The chemical problem at this site on RusA, a crossover junction endodeoxyribonuclease from Alphaproteobacteria, is its mixed surface. Aromatic and aliphatic side chains lie among acidic and basic ones, so a nanobody must cover nonpolar patches without stranding the neighbouring charges. The structures and binding effects described here are computed, and only experiment could confirm them.

The target sequence is MVARMITVDLPFPPSVNNLFRNAQKGRVKTERYAEWANVAGWMLKSQKPGRVEGKFALALVVQRKDNRKRDIGNLLKAVEDLLVEHGVIQDDSLAERIHIAWGEAPEGCRVTVGAVS

The starting nanobody, numbered sequentially along its chain, is QVQLVESGGGSVQAGGSLRLSCAASGQEYNLYIIGWFRQAPGKEREGVAALGIKRLNAYYADSVKGRFTVSLDNAKNTVYLQMNSLKPEDTALYYCAAFGPYPNGSDENDYLKYWGQGTQVTVSA

Predicted complex (target, then binder):
């Protein structure tokens, strides 16, 4: 179903620095990324989010887990790729605006995607 | 930092009920999603149900929706999977797992996963 706005809850995403490792035959997914993507994909499908067509705005709220300063920007890539893989968005290059913040996200992170047009 | 112990498996006839338990302990337990997964012989592991511990949001696979209920006893830090109207195709090894925030002081584990050892559920026709 095509939607104007979608909100889903996902587990805390892995950092972009931990998605892939170098191997003899090129880059491969880390075990942690593959397992996160499997669980997050199942949870995403169970929420029956529909899809947003065309250009979109994305908001990612990540559950703050301590008071340490952390690079929140590194937590976006896995989420975008998951949304593309499951057809919730067509391509991450269609993002017109992205907002990422620490906040209240009881399952780990909360992603909102809205159509821009 | 999170430890999980499953119990409550067993054998039951079709139409029967079982309740699985997943006792959880560890720091920041309330920031986790506790999920139930199952694997039948020769099949891939599949998600069954999950509960976000903080808000108690529940998620279910279509194959079990309406028959299974996930819940929390916060005093015991125990997540339950109540399985009603069991069918032979529910026969599997059932695992609980915790997925939550990146652990304190370590970048090597920015996605936590903890799995129990599994408990067998067998449903006879």
């Amino acid at each position: 179903m095509v939607a104007r706005m979608i909100t889903v809850d996902l587990p805390f995403p892995p950092s972009v620095n931990n998605l892939f490792r170098n191997a003899q035959k090129g880059r491969v997914k880390t075990e942690r990324y593959a397992e996160w993507a499997n669980v997050a994909g199942w949870m995403l499908k169970s929420q029956k989010p529909g899809r947003v067509e065309g250009k979109f705005a994305l908001a990612l709220v990540v559950q703050r887990k301590d008071n340490r300063k952390r690079d929140i920007g590194n937590l976006l890539k896995a989420v975008e790729d998951l949304l593309v893989e499951h057809g919730v968005i067509q391509d991450d290059s269609l993002a017109e605006r992205i907002h990422i913040a620490w906040g209240e996200a009881p399952e780990g992170c909360r992603v909102t995607v809205g159509a821009v047009s | 930092q999170v430890q999980l112990v499953e119990s409550g498996g067993g054998s039951v006839q079709a139409g029967g009920s079982l309740r699985l338990s997943c006792a959880a302990s560890g720091q920041e337990y309330n920031l986790y999603i506790i999920g139930w997964f199952r694997q039948a012989p020769g099949k891939e592991r599949e998600g069954v149900a999950a509960l976000g511990i903080k808000r108690l949001n529940a998620y279910y696979a279509d194959s079990v929706k309406g028959r299974f209920t996930v819940s929390l006893d916060n005093a015991k830090n125990t997540v339950y999977l109540q399985m009603n109207s069991l069918k032979p195709e529910d026969t599997a090894l059932y695992y609980c797992a915790a997925f939550g925030p990146y652990p304190n002081g370590s970048d090597e584990n920015d996605y936590l996963k903890y799995w129990g050892q599994g408990t067998q559920v067998t449903v006879s026709a």

Here E108D and Y111F, both in CDR3, raise predicted binding. Binder E108 offers a backbone hydrogen bond to target R32, whereas the shorter aspartate forms a salt bridge with it and a backbone hydrogen bond to K65. Binder Y111 only grazes the target, while phenylalanine, lacking the hydroxyl, settles against P11 and W36. Either substitution could be responsible, and both enter the working design.

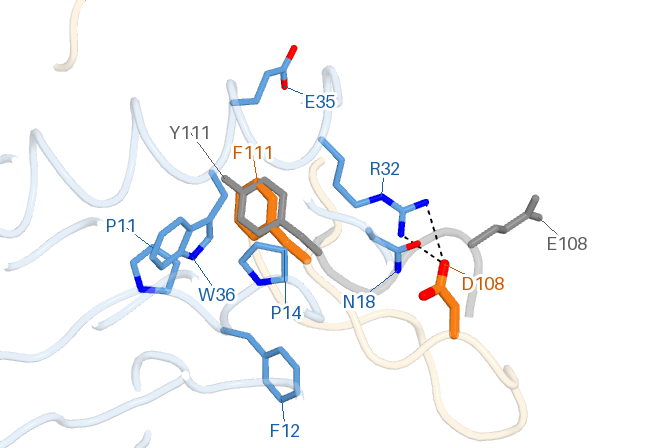
Y111F and E108D near target P11, R32 and W36, with old side chains gray, new ones orange and target residues blue. Only one of the repeated predictions is pictured each time, with dashes for its possible hydrogen bonds; the description keeps to bonds found in a majority of the models.

Owing to I33P in CDR1 and Y59Q in CDR2, the modelled complex weakens greatly. Binder I33 rests on target P11, M43 and E107, while Y59 covers W42, M43 and Q47 and hydrogen-bonds to E107. The mutant has no reliable placement, possibly because both substitutions remove nonpolar surface around M43.

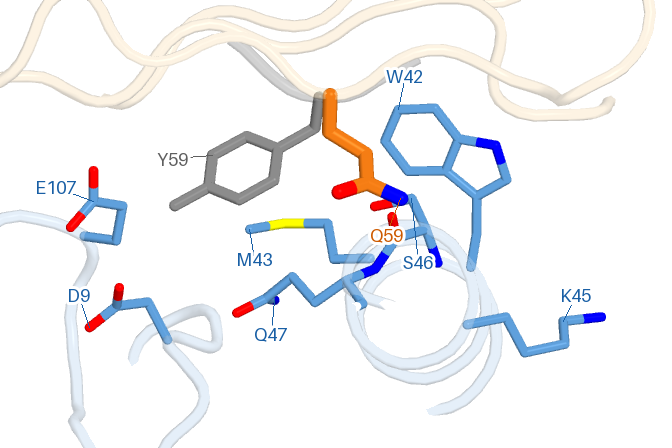
Y59Q, overlaid on the earlier pose, near target W42, M43, Q47 and E107.

With Y59N and the CDR3 substitution P101L, the nanobody is predicted to be a far looser binder than the working design. The tyrosine ring goes, as does a rigid proline lying against target F12 and K65. No convincing binding mode emerges, and this mutant cannot separate the two effects.

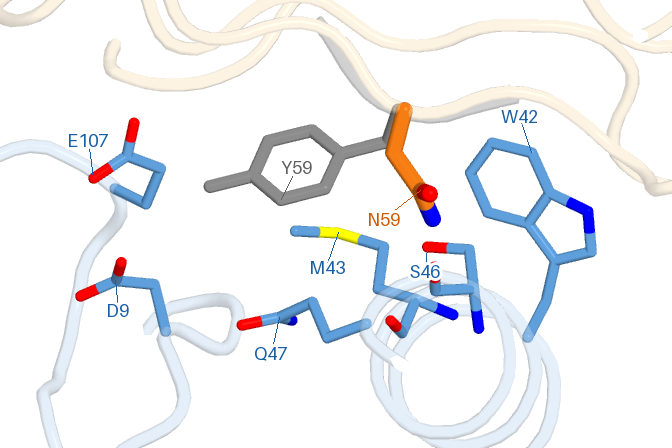
Y59N, overlaid on the earlier pose, near target W42, M43 and Q47.

One would expect the CDR2 mutant G52F to bind much more weakly. The glycine just brushes target E107, and with phenylalanine the complex cannot be placed with confidence. There is probably little room for a ring here.

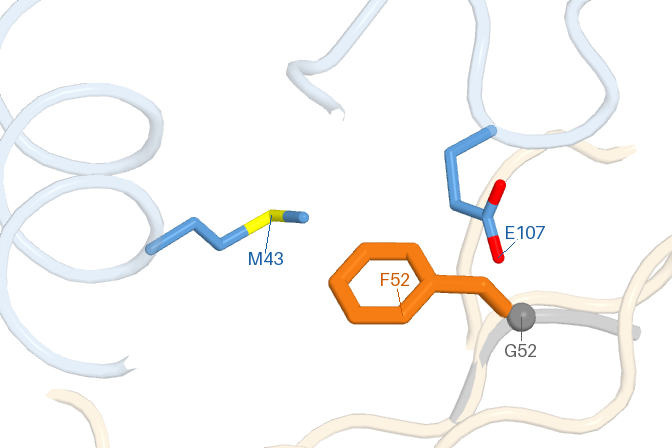
G52F, overlaid on the earlier pose, beside target M43 and E107.

The thing to know about K113F, in CDR3, is that it strengthens the computed interaction. The lysine forms a salt bridge with target E35, while phenylalanine keeps touching E35 and extends over W36 and V39. Covering this nonpolar helix face seems worth more than an ion pair that competes with water. Binder F99 also gains contact with target P11, and F113 joins the working design.

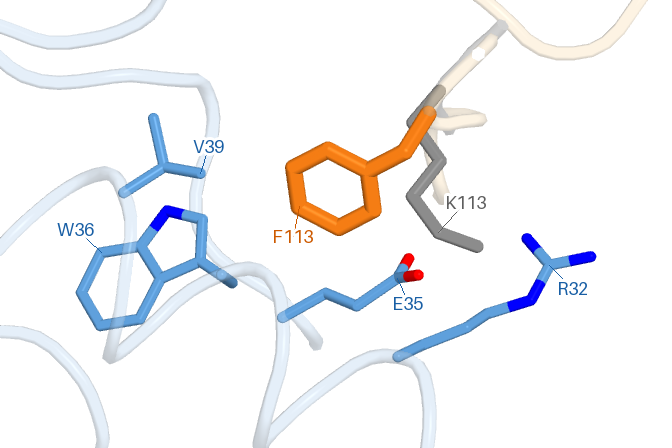
K113F beside target E35, W36 and V39.

The mutant carrying I33K and, in CDR3, D107E is one to drop, with far worse predicted binding and no dependable pose. Lysine brings a charge to where isoleucine meets target P11 and M43, which is plausibly costly. Binder D107 only skims target R68 and R70, but its lengthening may contribute too.

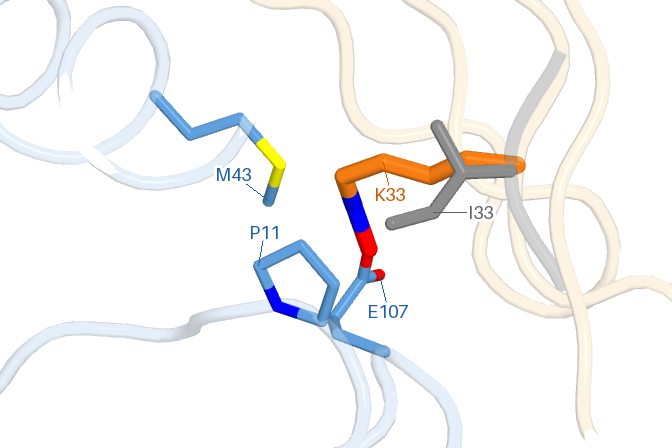
I33K near target P11, M43 and E107.

Here A50D, in CDR2, sharply lowers predicted binding. The alanine methyl sits against target W42, and the aspartate mutant finds no credible pose. A carboxylate pressed against that ring would probably shed its water without gaining a compensating partner.

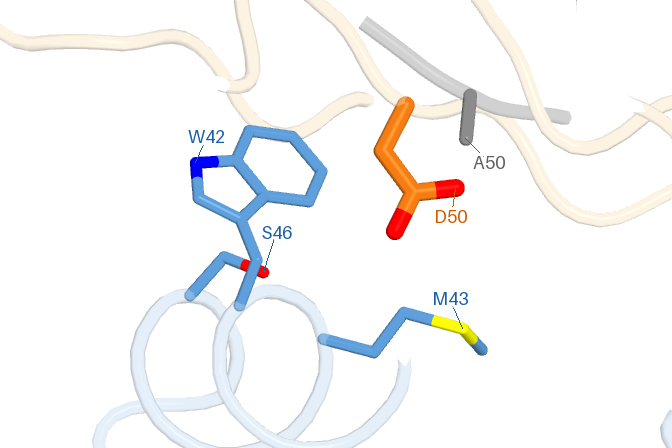
A50D near target W42, M43 and S46.

Owing to N57R in CDR2 and F99Y in CDR3, the modelled complex strengthens. Binder N57 hardly reaches target E107, whereas the longer arginine pairs with D9 and lies along Q47. Tyrosine keeps phenylalanine's contact with target P11, adds F12 and W36, and hydrogen-bonds to the F12 backbone. Both look chemically suitable and pass into the working design, though their shares of the gain are unknown.

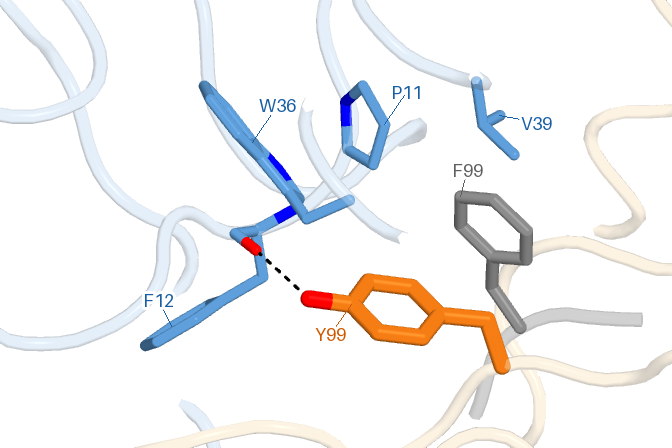
F99Y among target P11, F12, W36 and V39.

Combining R55Y in CDR2 with D108M gives a looser predicted binder than the working design. Tyrosine still touches target P106 but forfeits the arginine's salt bridges to D9 and E107. Methionine exchanges the aspartate's bonds to target N18 and R32 for a backbone hydrogen bond to R70. Lost charge pairing at either position could explain the decline.

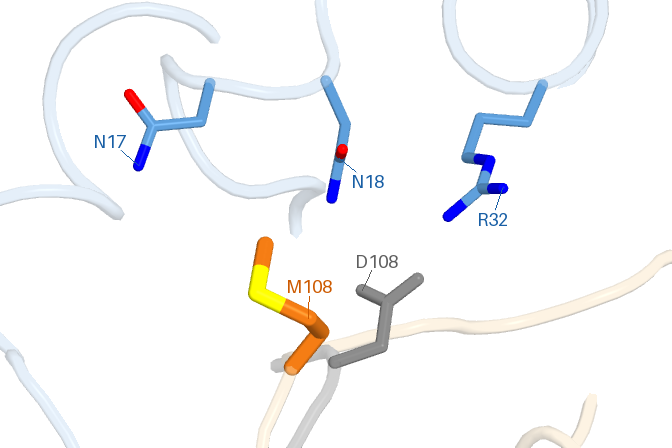
D108M near target N17, N18 and R32.

One would expect the F111L mutant to bind more weakly. In the working design F111 now lies against target F12 and K65, and leucine touches the same residues, so the local contacts do not settle the cause. A flat ring may support the loop better, since binder S106 loses its backbone hydrogen bond to target R68.

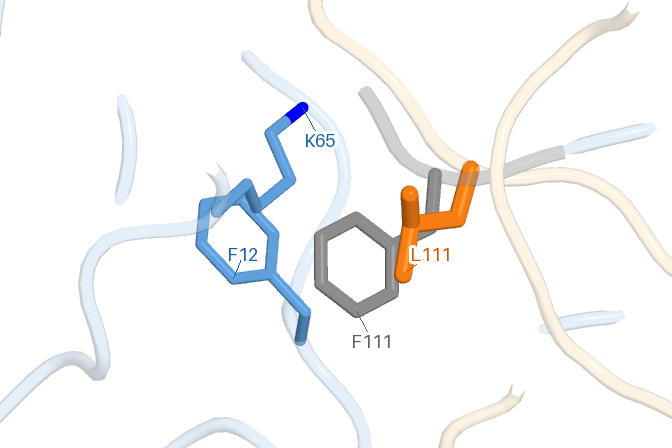
F111L against target F12 and K65.

Taken together, K54F in CDR2 and D107Y greatly weaken the computed interaction. Phenylalanine rests on target P106 as the lysine does. Binder D107, by now paired with target R68, becomes a tyrosine with no persistent contact, and binder R55 loses its salt bridges to D9 and E107. Both ends of the interface suffer, so neither substitution can be singled out.

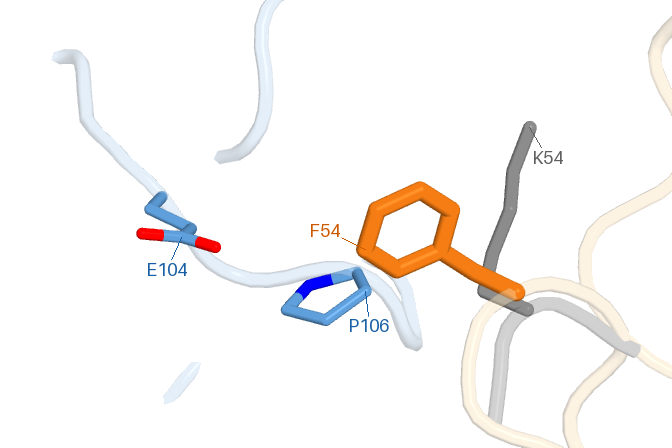
K54F near target E104 and P106.

The mutant with Y59N alone is set aside, as it is predicted to bind far worse. Asparagine still touches target W42 and hydrogen-bonds to S46, but no longer reaches M43, Q47 or E107. The salt bridges of binder R55 disappear too. The tyrosine apparently both covers the helix and positions CDR2, which would also fit the earlier mutants at this position.

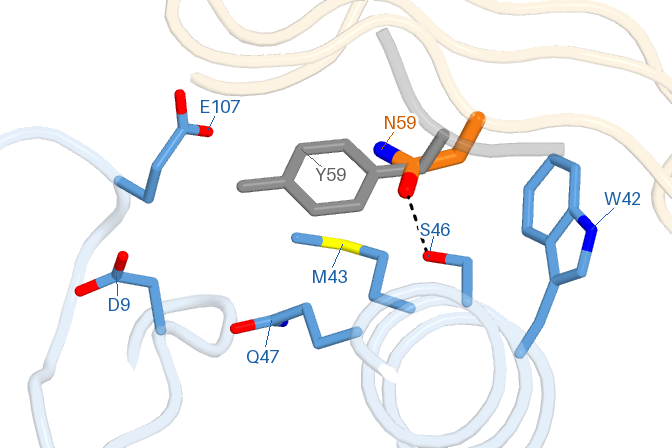
Y59N near target W42, M43, S46, Q47 and E107.

Here S106D and F111Y, both in CDR3, lower predicted binding. The serine's backbone hydrogen bond to target R68 fades to a glancing contact despite aspartate's complementary charge, while tyrosine keeps the packing on F12 and K65. Binder D108 also loses its salt bridge to target R32, suggesting that one or both substitutions shift the loop.

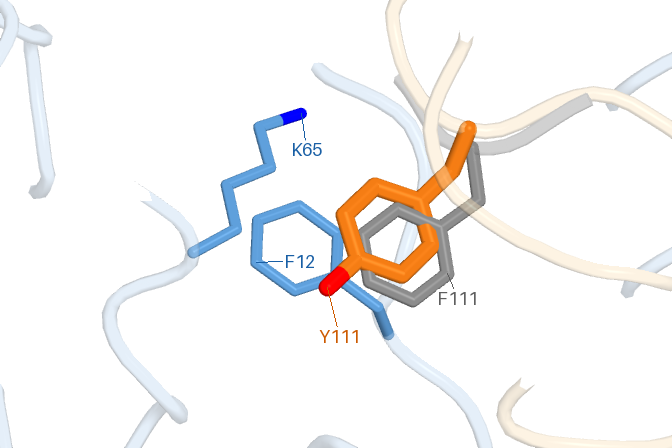
F111Y against target F12 and K65.

Owing to G52P and the CDR3 substitution G105D, the modelled complex weakens. Proline presses more closely on target E107, and aspartate retains the glycine's backbone hydrogen bond to R68. However, binder R55 releases target E107 and binder Y102 releases target R32. Replacing either glycine may restrict a backbone shape that its neighbours rely on.

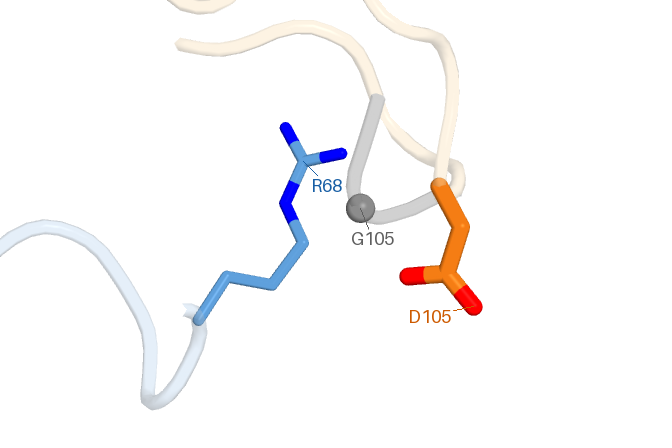
G105D beside target R68.

With Y99P and Y102V in CDR3, the nanobody is a far looser predicted binder than the working design, and it docks differently. Binder Y99 gives up target P11, F12 and W36, with proline touching N38 instead. Valine makes no lasting contact where Y102 packs against and hydrogen-bonds to target R32. Removing both rings probably leaves the loop poorly anchored.

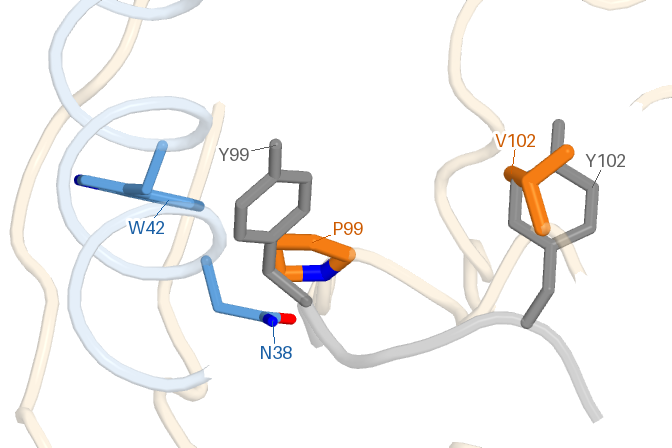
Y99P and Y102V near target N38 and W42, with the old binder overlaid on the new pose.

The best design overall carries N57R, F99Y, E108D, Y111F and K113F. It is predicted to bind far better than the starting nanobody, with a confidently modelled interface.

Its sequence is QVQLVESGGGSVQAGGSLRLSCAASGQEYNLYIIGWFRQAPGKEREGVAALGIKRLRAYYADSVKGRFTVSLDNAKNTVYLQMNSLKPEDTALYYCAAYGPYPNGSDDNDFLFYWGQGTQVTVSA

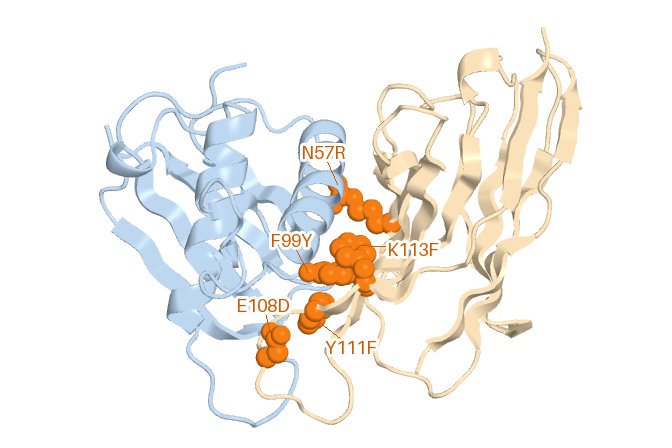
The final complex, with the target pale blue, the binder pale orange and side chains that differ from the start as orange spheres.

For this target, the predictions favor aromatic side chains over the nonpolar patches. The clearest cases are binder Y59 across target W42 and M43, F113 on W36 and V39, and F111, in preference to leucine, on F12 and K65. Binder Y99 against target P11 and F12, Y102 against R32 and the aliphatic I33 on P11 and M43 also look suitable, though they were only varied alongside other positions.

With the same caveat, the predictions favor matching charges around those patches: binder arginines at 55 and 57 facing target D9 and, for R55, E107, and aspartates at 107 and 108 facing target R68 and R32. They favor keeping binder A50 nonpolar and G52 small. What they discourage is a carboxylate against target W42, a bulky ring at binder position 52, a small polar residue at 59, and extra CDR3 acids added merely because the target is basic nearby.